The target is the flagellar protein FliT from Alphaproteobacteria.

Target sequence: MNILDSILEKWNRNKDIESLISEGLFSDETAIRSALEILPDLERAPILNQLNEIESAIILYIEEIDQEKKDIKKQLDATLKSAKACLSYGSSIDIQNKGRE

Starting minibinder: MSEEEEEEIEEFAEELEDIISDGEFDEEAEEEIEELASENLGRGGPFFAFLVEQLQDRFEKRIESASPSTKARLLKKYVRLLRALWRAFKAANL

Here is the predicted structure of the unmutated complex.
Amino acid sequence: MNILDSILEKWNRNKDIESLISEGLFSDETAIRSALEILPDLERAPILNQLNEIESAIILYIEEIDQEKKDIKKQLDATLKSAKACLSYGSSIDIQNKGRE
Amino acid sequence: MSEEEEEEIEEFAEELEDIISDGEFDEEAEEEIEELASENLGRGGPFFAFLVEQLQDRFEKRIESASPSTKARLLKKYVRLLRALWRAFKAANL
């Protein structure tokens, strides 16, 4: 099965960017580029339009995940701070306050 | 700060990355990471602060050269890793 056919079948079904990414279908840039290069110019243009749509959706999805990352990192930092038993073991690796709390 | 302690933390970071890299990152892998973190809580806060910094540095290096699709996939795995660590600390902080 052509890699482009697999990508577009998944995308056209319900525009499910999570499924495309989790299955790794869009990750092999070299294979996608090679499949595009063998297409006639007229057939390539509409496929490029759909691939550009997918790429735009990936960029938006990355922004959403990056926000999730920042949120969980903030929660993790706060949890480490309030979990004094873990933090009060007095490390000298990082310039942390060695004081008692 | 000792060279030995830094190497230990780097090895632990590598172990965690291997768990999330080698296949689909499922609920079982998240639980495994949560358990590993729970088993090492006694190492103390500075250990984990340095570990989190190491994971972030290693991860940012990987995604800088990655395609957008690979970047999205790696970011999702990293979020789940951080969430598993967070769950381990929340469970211990009764």

All structures and binding outcomes here are computed predictions, and none was tested by experiment.

## M1I, G44Y, V79W, R83Y

The first mutant changed binder loop residues M1 and G44, neither in steady contact, along with two in helix 4: V79, which lay against target E68 and K69, and R83, against target I72. It was predicted to be a far weaker binder, so the starting design stayed the running best. No reliable complex emerged. The new aromatic rings may have crowded the interface, but no single change could be blamed.

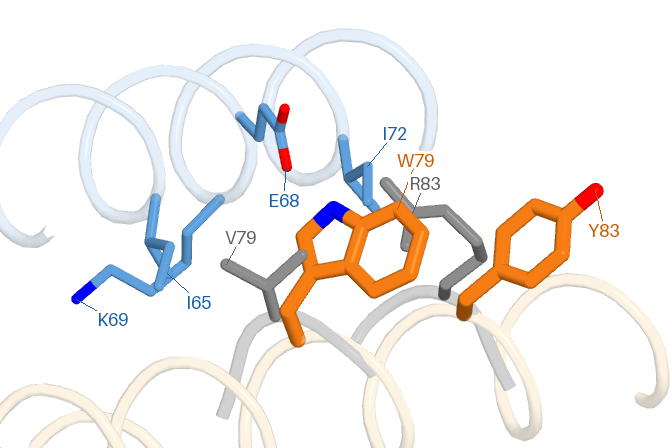
V79W and R83Y near target I65, E68, K69 and I72, with old side chains gray, new ones orange and target residues blue. Dashes in these pictures mark polar contacts in a single prediction; the discussion ignores those that don't recur across predictions.

## W86R

Binder W86, in helix 4, rested on target I72, Q75, L76 and T79 and hydrogen-bonded to T79. Introducing W86R increased the predicted affinity, and this mutant became the running best. The arginine hydrogen-bonded to target Q75, while binder R83 gained a salt bridge to target E68 and binder L75 reached target I62. A flexible polar side chain probably let the helix settle better than the rigid ring had.

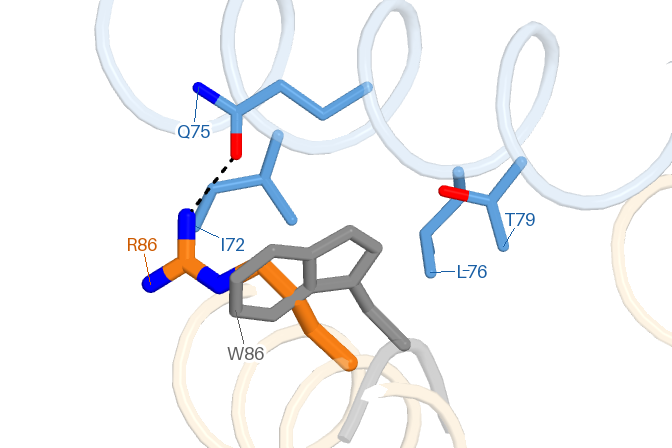
W86R beside target I72, Q75, L76 and T79.

## E24K, Q56E, S67R

Binder loop residues E24 and S67 grazed target S22 and E29, respectively, and Q56 in helix 3 hydrogen-bonded to target K73. The mutant showed about the same predicted binding and was not kept. E56 formed a salt bridge with target K73 and R67 with target E29, while K24 made no lasting contact. R67 also came near target R33, whose like charge may have offset the gains.

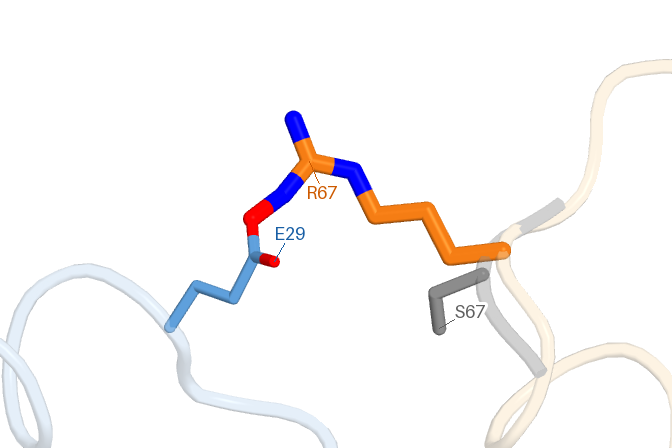
S67R beside target E29.

## K71P, L75N, K76R, F89V

All four changes fell in binder helix 4. K71 touched target I62, L75 touched I62 and I65, K76 brushed E18, Y61 and I65, and F89 covered L76, T79 and L80. For predicted binding, the set was very harmful and was discarded. The complex could not be modelled with confidence. Proline may have distorted the helix, and N75 and V89 offered less hydrophobic surface, but these effects could not be separated.

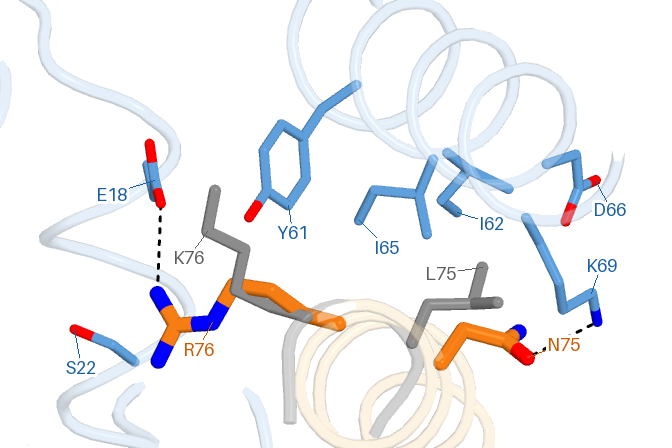
L75N and K76R near target E18, Y61, I62 and I65.

## G23P, E24I, S69A

In a binder loop, G23 had no steady partner and E24 only skimmed target S22. S69, in helix 4, sat against target F26 and hydrogen-bonded to target S27. The mutant was predicted to be the stronger binder and became the running best. A69 kept the F26 contact without the hydrogen bond, and neither loop residue engaged the target. The contacts did not explain the gain, though alanine may have stabilized the helix or proline stiffened the loop.

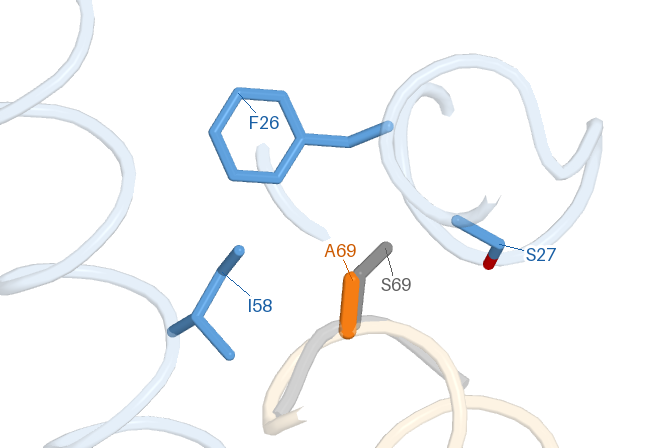
S69A near target F26, S27 and I58.

## V52L, Q56E, K76Y, L94Q

In binder helix 3, V52 touched target K73 and Q56 grazed it. Binder K76 formed a salt bridge with target E18 and leaned on I65, and the terminal L94 touched target A83 and L87. Together the changes raised the predicted affinity, and all were carried into the running best.

L52 now met target L76, E56 paired with target K73, Y76 lay across target E18 and S22, and Q94 lost contact. Binder R73 gained hydrogen bonds to the backbone of target I21 and S22. Better packing by L52 and Y76 was a plausible cause, though neither was tested alone.

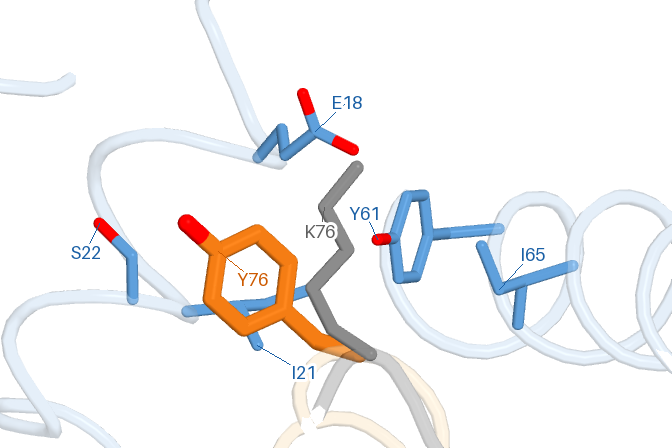
K76Y near target E18, I21, S22, Y61 and I65.

## R73V

Binder R73, in helix 4, held those backbone hydrogen bonds and lay against target I21 and G24. The R73V mutant showed greatly reduced predicted binding and was dropped. The binder shifted, V73 only brushed target F26, and binder A72 and L85 lost their contacts with target I21 and L76, respectively. Valine, short and poorly suited to helices, probably could not replace arginine's reach in anchoring this end.

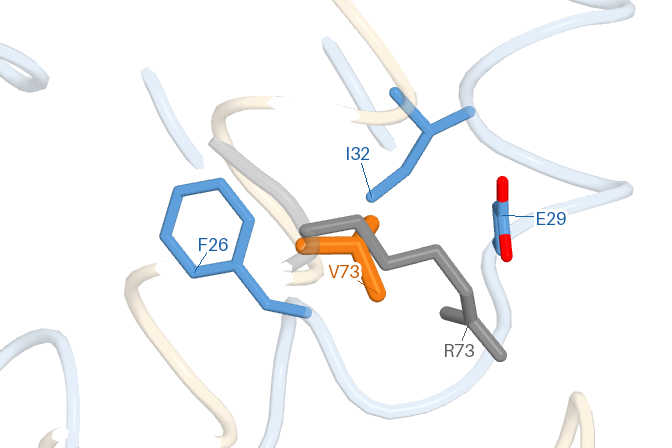
R73V near target F26, E29 and I32, with the old binder laid onto the new pose.

## S2H, G44L, A69L, A72M

Binder S2 had no steady partner, and G44 skimmed target L87 and S91. In helix 4, A69 touched target F26 and A72 touched target I21 and I62. The changes were harmful to predicted binding and were not kept. M72 additionally reached target F26, I58 and Y61, and L69 reached target E29, but the binder moved and its R73 let go of target I21 and S22. The larger side chains may have displaced a helix that already fitted closely.

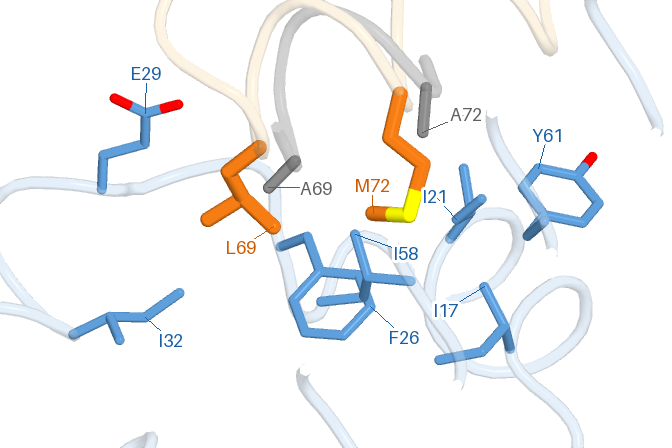
A72M and A69L near target I21, F26, E29, I58 and Y61.

## R43K, T70I, Y76K

Binder R43, in helix 2, grazed target S91. In helix 4, T70 grazed target S27 and Y76 rested on target E18 and S22. This mutant was modelled as the weaker binder, so the running best stood. K43 and I70 made only marginal contacts. K76 restored the salt bridge with target E18, but binder R73 lost its bond to target S22. Tyrosine's broad ring may have served better than the charge pair, though the other changes clouded the comparison.

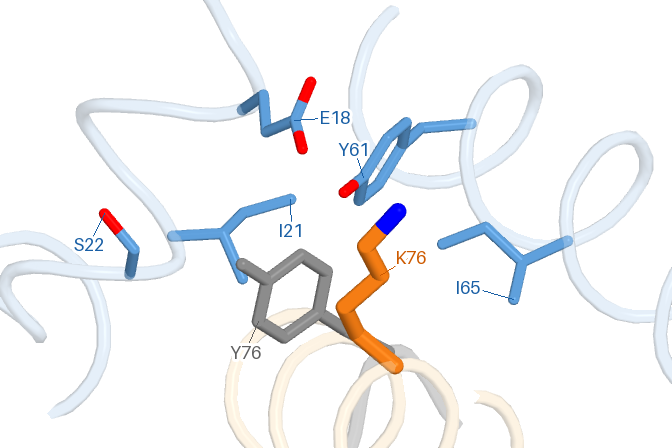
Y76K near target E18, I21, S22, Y61 and I65.

## E60D

Binder E60, in helix 3, formed a salt bridge with target K69. Introducing E60D left the predicted affinity essentially unchanged, and it was not adopted. The shorter aspartate no longer reached K69, and binder R73 also lost both backbone hydrogen bonds. The bridge therefore seemed dispensable, and those bonds alone probably did not account for R73's importance.

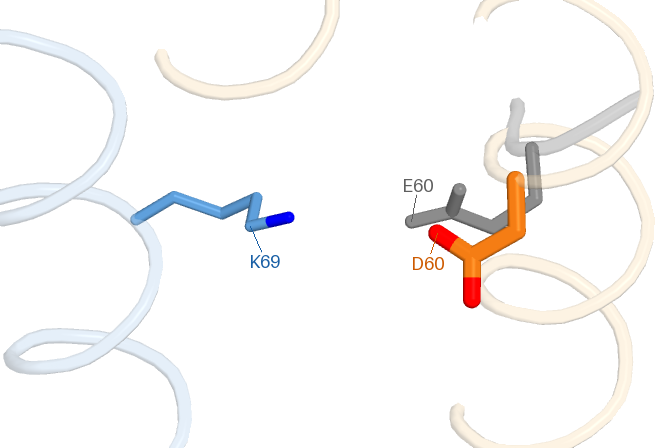
E60D beside target K69.

## R86Q

Binder R86 touched target I72 and hydrogen-bonded to target Q75. The R86Q mutant showed much the same predicted binding, and arginine stayed. Glutamine kept the hydrogen bond and touched target L76. The position appeared to suit a flexible polar side chain without needing a positive charge.

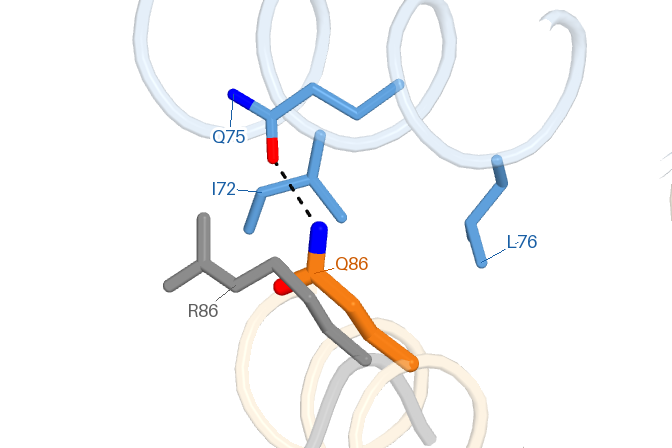
R86Q beside target I72, Q75 and L76.

## L41M, E56V, E60M, F89A

Binder L41, in helix 2, brushed target L87, while E56 and E60 paired with target K73 and K69. Binder F89 covered target L76, T79 and L80. The combination was predicted to harm binding and was set aside. Both salt bridges vanished, M41 only grazed target L80, and A89 touched just target T79. Uncovering the two leucines likely mattered, although the lost bridges may have contributed.

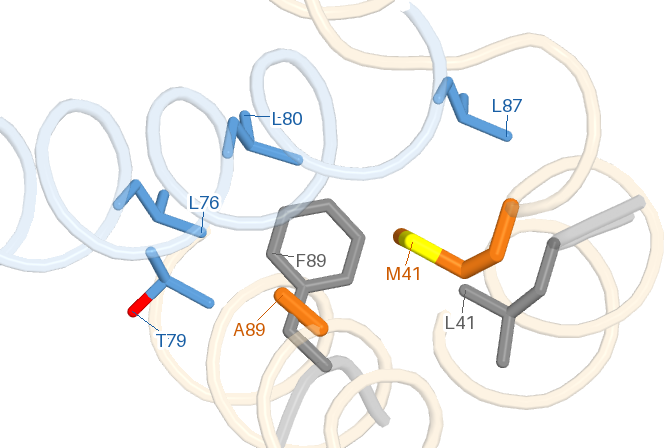
F89A and L41M near target L76, T79, L80 and L87.

## F59Q

Binder F59, in helix 3, made glancing contact with target K69. F59Q was predicted to bind neither more strongly nor more weakly, and was not carried forward. Glutamine found no steady partner, suggesting that the ring had added little to the interface.

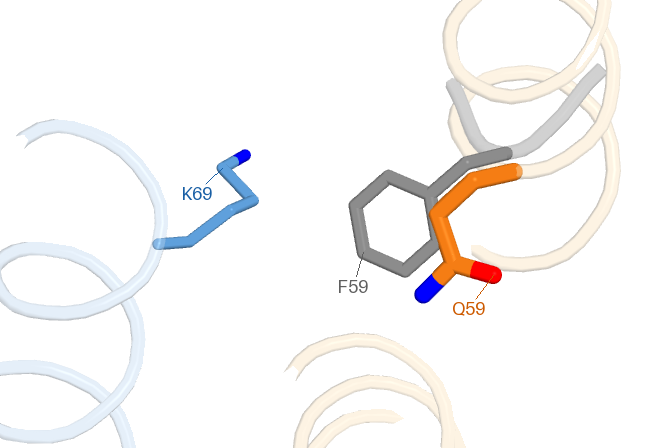
F59Q near target K69.

## L41V, L52V, A69E, R86Q

Binder L41 grazed target L87, L52 touched target L76, A69 touched target F26, and R86 engaged target I72 and Q75. These changes lowered the predicted affinity, leaving the running best in place. V41 lost contact, V52 touched target K73 and L76, and Q86 packed against the target without its hydrogen bond. E69 kept F26 but approached the like-charged target E29. Since R86Q alone had been neutral, that repulsion or the shortened leucines were likelier causes.

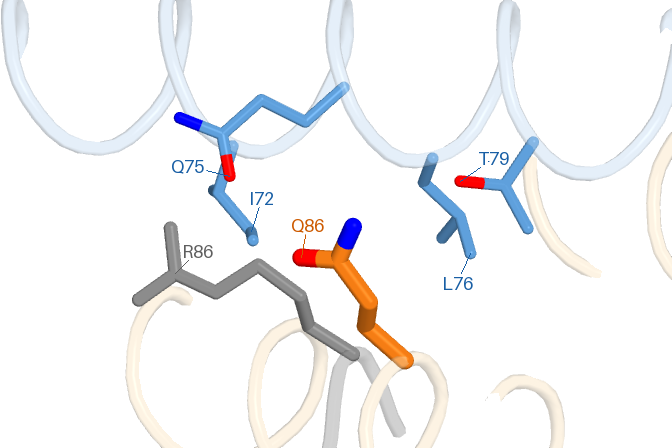
R86Q near target I72, Q75, L76 and T79.

## A49V

Binder A49, in helix 3, lay just within reach of target L80. For predicted binding, A49V was inconsequential, and alanine was retained. Valine packed against L80 more fully, but perhaps added little because binder F48 and F89 already covered that leucine.

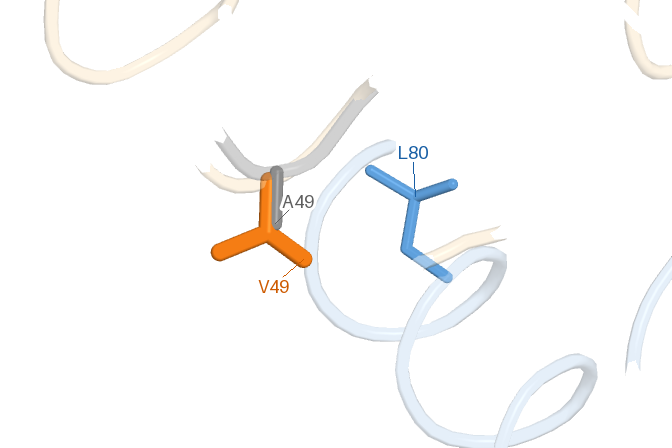
A49V beside target L80.

## G42S, K71F, L85Y

Binder G42, in helix 2, made a backbone hydrogen bond to target S91. In helix 4, K71 touched target I62 and L85 touched target L76. The mutant showed sharply reduced predicted binding and was rejected. F71 and Y85 kept the same partners, but S42 lost the hydrogen bond and binder L82 lost target L76. Serine may have disturbed a backbone shape favored by glycine, or tyrosine crowded its neighbors, though the contacts only partly explained so large a drop.

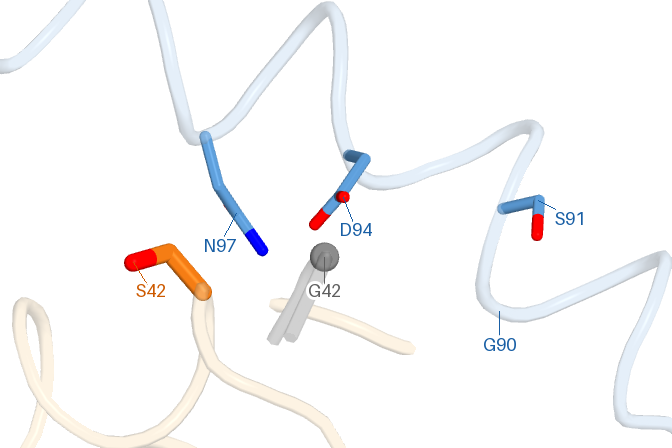
G42S near target G90, S91, D94 and N97.

## The final design

The best design carried G23P, E24I, V52L, Q56E, S69A, K76Y, W86R and L94Q. Its interface was modelled with confidence, and its predicted binding was far better than that of the start.

Final sequence: MSEEEEEEIEEFAEELEDIISDPIFDEEAEEEIEELASENLGRGGPFFAFLLEQLEDRFEKRIESASPATKARLLYKYVRLLRALRRAFKAANQ

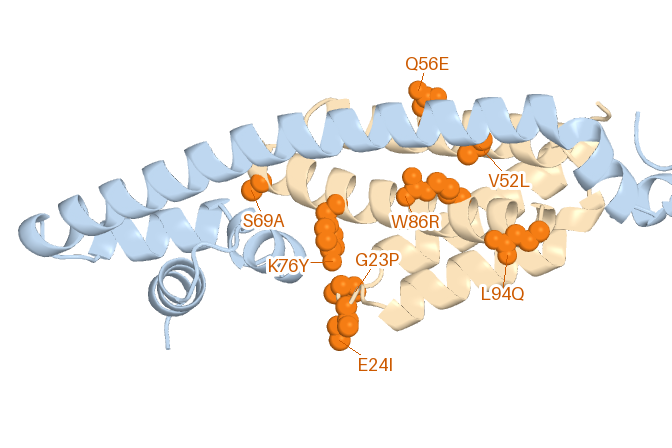
The final complex, with the target pale blue, the binder pale orange and side chains that differ from the start as orange spheres.

## What the predictions favored

Binder helix 4 carried most of the interface. At one end, the predictions favored small residues at 69 and 72, facing target F26, I21 and I62, with a long arginine at 73 and probably tyrosine at 76. Further along, the best design set hydrophobic L75, V79, L82, L85 and F89 against the target stretch from I62 to L80, supported by F48 and L52 from helix 3. Binder position 86 favored arginine or glutamine, able to hydrogen-bond to target Q75. Added salt bridges brought no clear gain by themselves.

The clearest change to avoid was valine at binder 73. Mutants with several changes also argued, less directly, against bulk at binder 69 and 72, an acid at 69, proline within helix 4, new aromatic rings at 71, 79, 83 or 85, shrinking F89 and replacing G42.